# Antibody swaps against a gamma-butyrobetaine hydroxylase-like domain

The target was a gamma-butyrobetaine hydroxylase-like N-terminal domain-containing protein from Chloroflexota.

Target sequence: MSMTNKVRPTHVTADRERRVVIIQWSDGRECSYSFAGLRAVCPCVLCQGGHALMGRPADRLLLAKSQNDALNLDAATPVGSYAVQFAWNDGHDSGIYTWDYLYEAGL

Starting antibody Fv, numbered sequentially along each chain: VH: QITLKESGPTLVKPTQTLTLTCTFSGFSLSNSDNKVSWIRQPPGKALEWLALIRFNGKVYNNPSLKSRLTVTKDTSKNQVVLTMTNMDPVDTATYYCARTGPSYTLDYWGQGTLVTVSS VL: DIQMTQSPSSLSTSVGDRVTITCRASQGVFFLLAWYQQKPGKAPKLLIYEVNKLQSGVASRFSGSGSGTDFTFTISSLQPEDVATYFCQQGPIQTITFGQGTKLEIK

The two are predicted to dock like this:
């Protein structure tokens, strides 16, 4: 049985004045994710504190409340059809954010 | 006012190492939004990105040229240096340095320097 | 690696005509797409960044659009000073790639 009822991004962009990534989802929802929040909830092994802590949902409070006015998004690239990788101006670029991770974080 | 200028030899023999210096003003690599890229263009041909260097000294290279390229910086002098080994006549091109900002946009370019590789 | 293919490779048209140049990426990209103008003997000049944003000091007859793998650069009414070669550029996280260029001439 297929479990492919997952929401997919239809558009991904950044607003550097608001310092957010904006994702339009296939269910019609639009979510804004602050640069600081995304960086704070980076799902990479280093930011999560090890492999044993991987795979947890984003900390929505950390996402919403994090502030870092010096942080900027350098680049974003698709990873297959399932994720996006972000590069930050602090030099961190190892986070692979699945669409499930981002969609659930934006609820 | 942001400016960049390339300096170095204009004639290099095959197998020699090319060293070019980019001297810039009006911005600093101490600001993590700023990067400096090297780009080349053979006469009448497309632009080819070579490398960029970030505020923290991390370098991204064109994968096809990675073994031949070294990029270093001196933030206090506003300089970035490109070294390219084992030059060949196919490397004859105009070499540019450019400021690389957010979204990897190349918004300010030097005038370029033509480097000819011939015996 | 993402390869960028521009079409057409050259174009000859009349002053006042609408000009359209396309750039196709070998993989899906997001908003990190730029367009450059290069006149003979000069360095390239950034015209459009992040798909559709006009660089400061650039004439409003220039515009960009597109998403996914297909992007379009438009000159709404060609002027004599627009004779140049035009390049698209994309930068995934660790590389920067240019299209091969489109040479624009006036009949």
């Amino acid at each position: 049985m297929s479990m492919t009822n997952k929401v997919r991004p239809t558009h991904v962009t950044a607003d550097r004045e608001r310092r957010v990534v904006i994702i339009q989802w296939s269910d019609g929802r639009e979510c804004s994710y602050s640069f600081a929040g995304l960086r704070a909830v980076c799902p990479c092994v280093l930011c999560q504190g090890g492999h044993a802590l991987m795979g947890r949902p984003a900390d929505r409070l950390l996402l919403a409340k994090s502030q870092n006015d010096a942080l900027n998004l350098d680049a974003a690239t698709p990873v297959g059809s399932y994720a996006v990788q972000f590069a930050w101006n602090d030099g961190h670029d190892s986070g692979i954010y699945t669409w499930d991770y981002l969609y659930e974080a934006g609820l | 006012q942001i400016t960049l200028k390339e300096s170095g030899p204009t004639l290099v023999k095959p197998t020699q190492t090319l060293t070019l210096t980019c001297t810039f003003s009006g911005f600093s690599l101490s600001n993590s939004d700023n990067k400096v890229s090297w780009i080349r263009q053979p006469p009448g041909k497309a632009l080819e990105w070579l490398a960029l260097i970030r505020f923290n000294g991390k370098v991204y290279n064109n994968p096809s040229l990675k073994s031949r390229l070294t990029v270093t910086k001196d933030t206090s002098k506003n300089q970035v240096v490109l070294t390219m080994t084992n030059m060949d006549p196919v490397d004859t091109a105009t070499y540019y340095c450019a400021r690389t900002g957010p979204s990897y946009t190349l918004d300010y370019w030097g005038q370029g320097t033509l480097v000819t590789v011939s015996s | 690696d993402i390869q960028m293919t521009q079409s057409p490779s050259s174009l000859s048209t009349s002053v006042g005509d609408r000009v359209t140049i396309t750039c196709r990426a070998s993989q899906g990209v997001f908003f990190l797409l730029a367009w450059y103008q290069q006149k003979p003997g000069k360095a390239p000049k950034l015209l459009i960044y992040e798909v559709n944003k006009l660089q400061s000091g650039v004439a409003s007859r220039f515009s960009g659009s597109g998403s996914g793998t297909d992007f379009t650069f438009t000159i709404s009414s060609l002027q004599p000073e627009d004779v140049a070669t035009y390049f698209c550029q994309q930068g995934p996280i660790q590389t920067i790639t240019f299209g091969q260029g489109t040479k624009l001439e006036i009949k």

All structures and binding effects here are predictions, not measurements, and may be mistaken.

## Light-chain Phe31His

Light-chain Phe31His brought a large predicted loss. The phenylalanine had rested against target Thr13 and Ala14, whereas the histidine candidate could not be placed reliably on the target. A smaller, more polar ring probably suited this strand poorly.

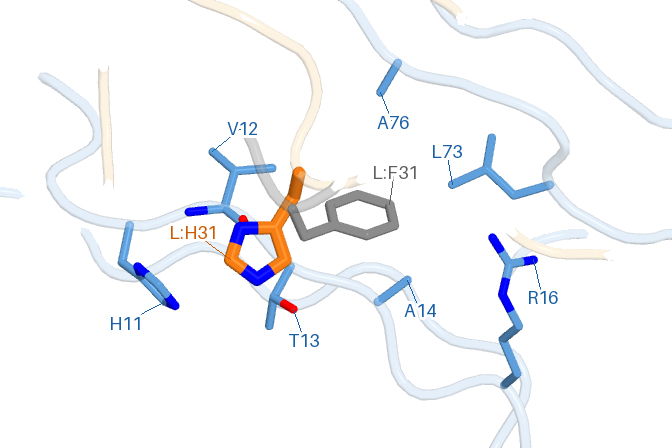
Light-chain Phe31His overlaid on the earlier pose, with the old side chain gray, the new one orange and target residues, including Thr13 and Ala14, blue. The close-ups each come from a single predicted structure, whose polar contacts are dashed; a bond that most other predictions lack is treated as absent in the text.

## Light-chain Gly91Trp

Light-chain Gly91Trp was predicted to be harmless but no help, and was not kept. Glycine had grazed target Ala75, and the much larger tryptophan only skimmed Asp74 and Ala75. Light-chain Phe31 picked up target Ala76, without evident benefit.

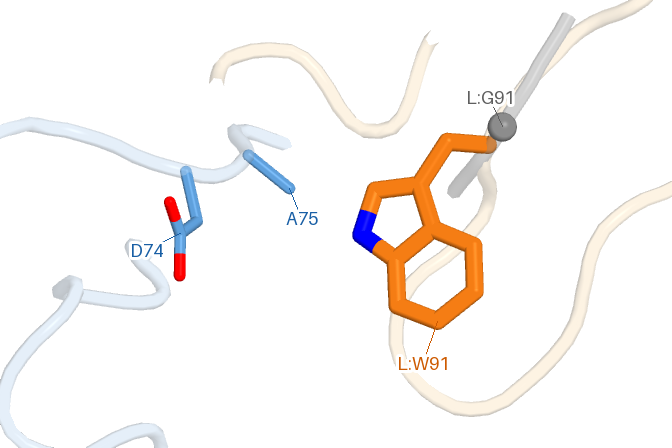
Light-chain Gly91Trp beside target Asp74 and Ala75.

## Light-chain Ile93Asn

Predicted binding was stronger with light-chain Ile93Asn, which became the best design so far. Isoleucine had lain across target Ala75, Thr77, Gln85, Phe86, Ala87 and Asp93. Asparagine kept only Thr77, while light-chain Phe31 gained target Ala76. The shrunken footprint did not readily explain the improvement.

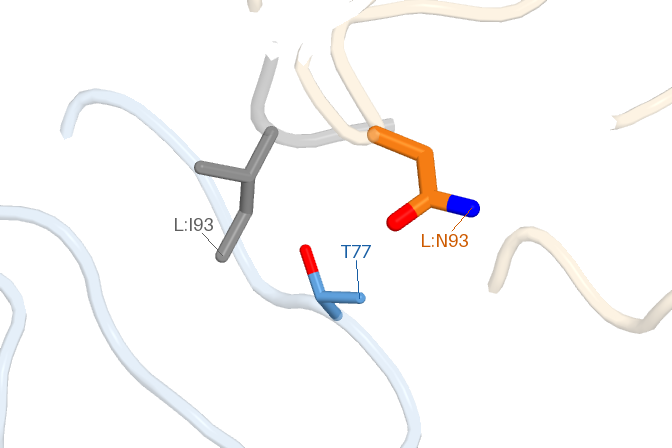
Light-chain Ile93Asn near target Thr77, with the old binder overlaid on the new pose.

## Light-chain Gly28Leu

Light-chain Gly28Leu left predicted binding about the same, so glycine stayed. Both residues merely brushed target Pro78, suggesting that leucine found little surface to cover. Elsewhere, heavy-chain Phe55 gained target Gly91, while light-chain Leu32 lost target Ala76.

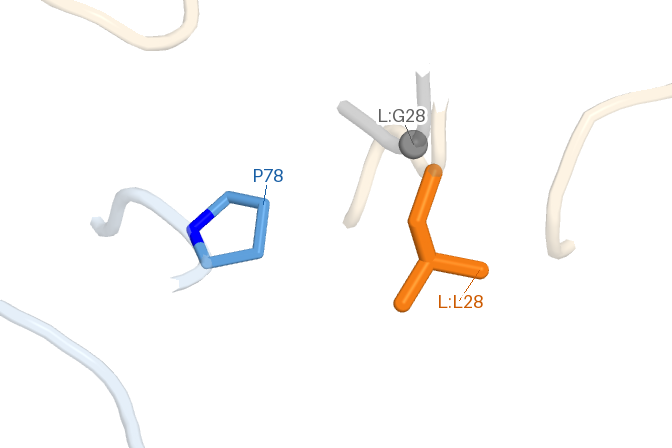
Light-chain Gly28Leu next to target Pro78.

## Heavy-chain Asp33Ser

Heavy-chain Asp33Ser was expected to hurt badly. Aspartate had hydrogen-bonded to target Asn72 and Asn89, but the shorter serine made no lasting contact. Those bonds apparently outweighed any repulsion between the aspartate and nearby target Asp74.

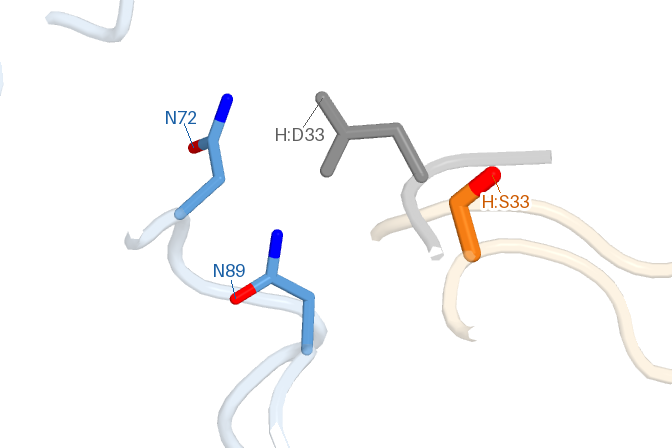
Heavy-chain Asp33Ser with target Asn72 and Asn89.

## Light-chain Pro92Ser

Light-chain Pro92Ser gave a large predicted gain and was carried forward alongside Asn93. Proline had made only glancing contact with target Ala75 and Thr77. Serine hydrogen-bonded to the backbone of target Ala76 and used its own backbone to bond with Thr77.

Unlike proline, serine offers a hydroxyl and a backbone NH, which probably helped the loop engage this strand. Other shifts may have contributed: heavy-chain Phe55 reached target Asn89, and light-chain Gln94 met target Ala87 and bonded to Asp93, although light-chain Phe31 lost target Ala76.

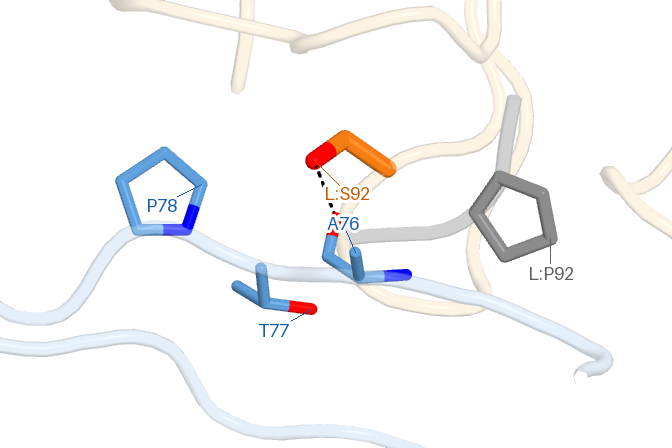
Light-chain Pro92Ser by target Ala76, Thr77 and Pro78, with the old binder overlaid on the new pose.

## Heavy-chain Phe55His

Heavy-chain Phe55His was predicted to be neutral and was set aside. Phenylalanine had covered target Asn89, Asp90 and Gly91, while histidine scarcely reached Asn89. Heavy-chain Ser32 also lost its bond to that residue's backbone. Packing against this polar loop seemed to count for little.

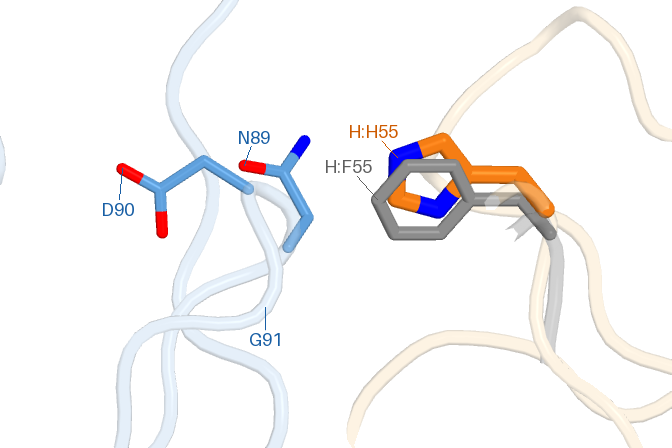
Heavy-chain Phe55His beside target Asn89, Asp90 and Gly91.

## Light-chain Phe30Pro

With light-chain Phe30Pro, predicted binding was far weaker. The ring had nestled among target Val12, Ala76, Thr77, Pro78, Val84 and Trp99, a largely hydrophobic patch. The candidate had no dependable pose, plausibly because proline could not fill that space and also constrained the backbone.

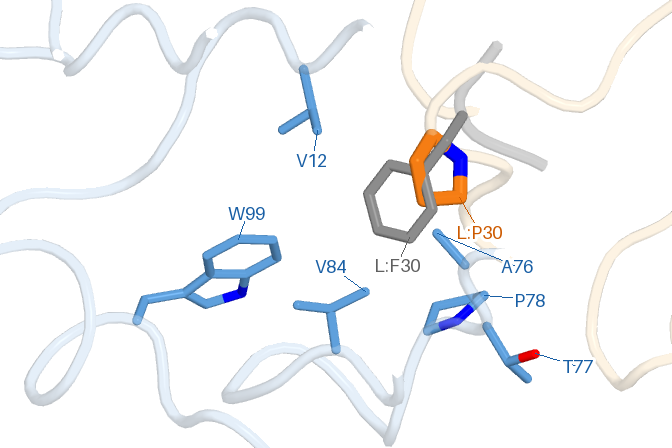
Light-chain Phe30Pro among target residues including Val12, Val84 and Trp99.

## Light-chain Phe31Val

Light-chain Phe31Val was predicted to be very harmful. Phenylalanine had leaned on target Thr13 and Ala14; with valine, the antibody's placement became uncertain. Being hydrophobic was apparently insufficient without the ring's reach and flat face.

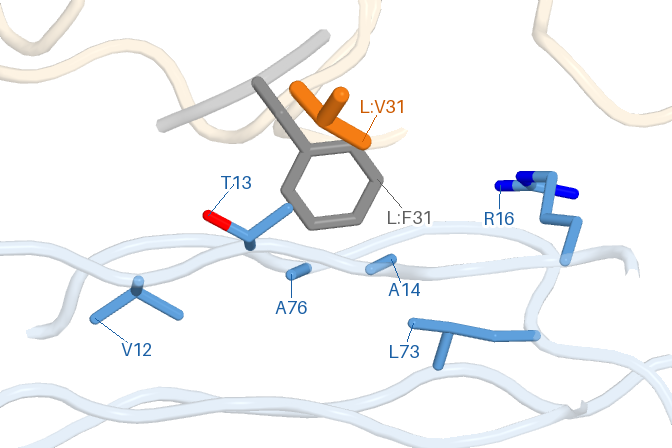
Light-chain Phe31Val near target Val12, Thr13 and Ala14.

## Light-chain Phe30His

A large predicted loss followed light-chain Phe30His. Phenylalanine had occupied the patch around target Val12, Val84 and Trp99, and no trustworthy arrangement emerged for histidine. Together with the proline candidate, this suggested a need for both bulk and nonpolar character.

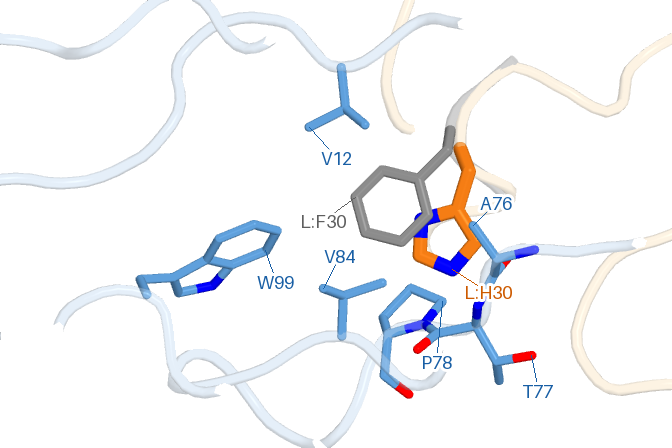
Light-chain Phe30His overlaid on the earlier pose, near target Val12, Val84 and Trp99.

## Heavy-chain Arg54Ser

Heavy-chain Arg54Ser was expected neither to help nor to hurt, and arginine was retained. It had formed a salt bridge with target Asp74 and a hydrogen bond to the backbone of Trp88, while serine held no stable contact. Meanwhile, a backbone bond to target Thr77 passed from light-chain Ser92 to Asn93. The contacts left it unclear why losing arginine cost so little.

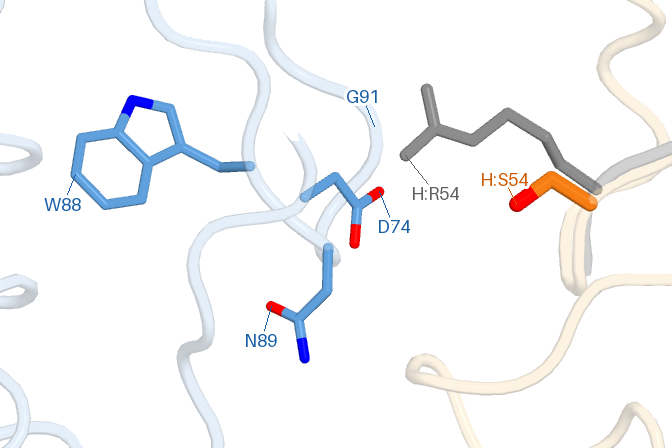
Heavy-chain Arg54Ser with target Asp74, Trp88, Asn89 and Gly91.

## Light-chain Phe31Tyr

Light-chain Phe31Tyr made predicted binding much weaker. Both rings sat against target Thr13 and Ala14, so the contacts offered no explanation. One possibility was that tyrosine's hydroxyl was partly shielded from water without finding a bonding partner.

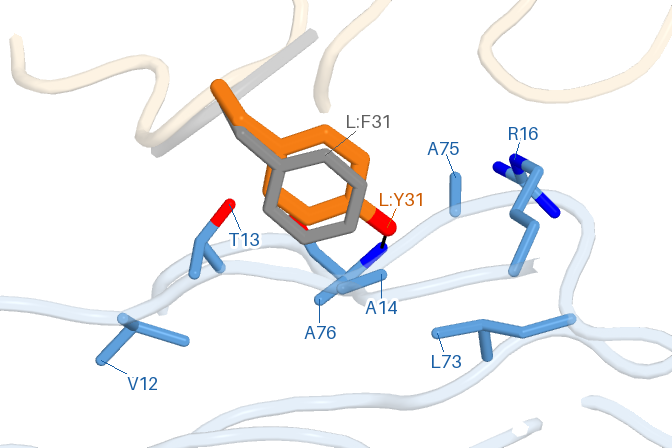
Light-chain Phe31Tyr beside target Thr13, Ala14, Ala75 and Ala76.

## Heavy-chain Ser32Gly

Heavy-chain Ser32Gly was predicted to be helpful and joined the best design so far. Serine had hydrogen-bonded to target Asn89, whereas glycine only grazed Asp74 and Asn89. However, heavy-chain Tyr104 gained a hydrogen bond to target Asp74, and heavy-chain Asp33 no longer sat close to that like charge. Glycine's flexibility may have let the loops settle more favorably.

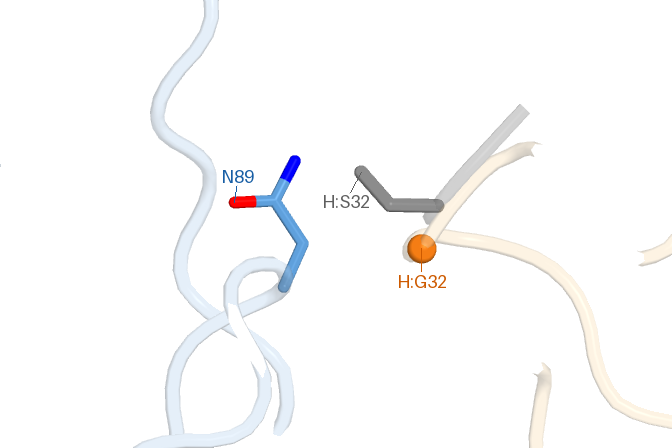
Heavy-chain Ser32Gly next to target Asn89.

## Light-chain Phe31Tyr

Repeated on the updated design, the light-chain Phe31Tyr swap produced a predicted loss, though a milder one than before. Phenylalanine now contacted target Val12, Thr13, Ala14 and Ala76, and tyrosine kept all but Val12. This again suggested that the site preferred a ring without a polar group.

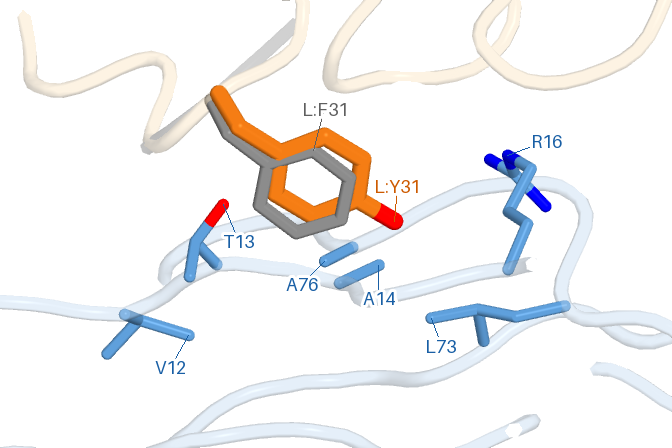
Light-chain Phe31Tyr among target Val12, Thr13, Ala14 and Ala76.

## Light-chain Ser92Asn

Light-chain Ser92Asn was expected to hurt. Serine's hydrogen bonds to target Ala76 and Thr77 gave way to faint contact with those residues and Pro78, and light-chain Phe31 lost target Val12. Asparagine is also polar, but was probably too large to reproduce serine's geometry.

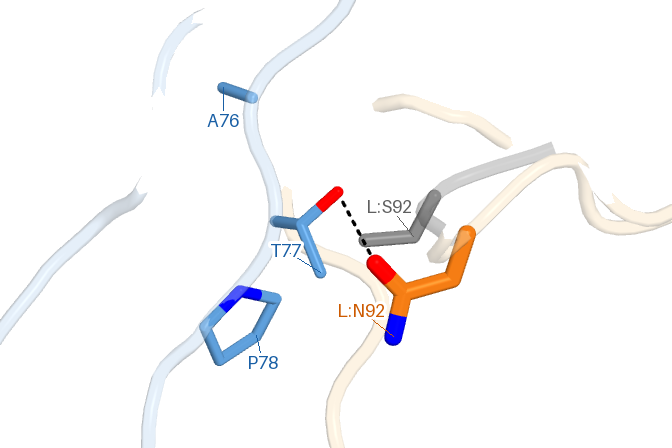
Light-chain Ser92Asn by target Ala76, Thr77 and Pro78.

## The final design and what the target wanted

The best design overall combined light-chain Ile93Asn + light-chain Pro92Ser + heavy-chain Ser32Gly, and its predicted binding was far stronger than the starting antibody's.

Final sequence: VH: QITLKESGPTLVKPTQTLTLTCTFSGFSLSNGDNKVSWIRQPPGKALEWLALIRFNGKVYNNPSLKSRLTVTKDTSKNQVVLTMTNMDPVDTATYYCARTGPSYTLDYWGQGTLVTVSS VL: DIQMTQSPSSLSTSVGDRVTITCRASQGVFFLLAWYQQKPGKAPKLLIYEVNKLQSGVASRFSGSGSGTDFTFTISSLQPEDVATYFCQQGSNQTITFGQGTKLEIK

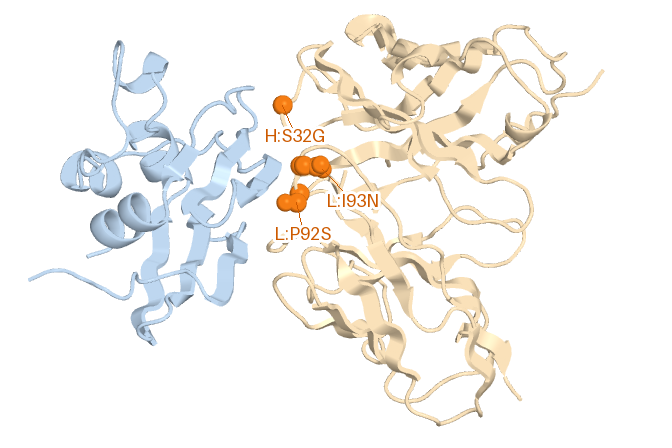
The final complex, with the target pale blue, the antibody pale orange and side chains that differ from the start as orange spheres.

The predictions favored phenylalanine at light-chain positions 30 and 31, covering the target's hydrophobic patch and its strand from Val12 to Ala14. They also favored well-placed hydrogen bonds: a small serine at light-chain 92 for target Ala76 and Thr77, and aspartate at heavy-chain 33 for target Asn72 and Asn89. Asparagine at light-chain 93 and glycine at heavy-chain 32 were preferred despite making less direct contact.

Heavy-chain Arg54 and Phe55 each tolerated the swap tried, and extra bulk at light-chain 28 or 91 brought no predicted benefit. The changes to avoid, by these predictions, were smaller or more polar replacements for light-chain Phe30 or Phe31, proline or asparagine at light-chain 92, and serine at heavy-chain 33.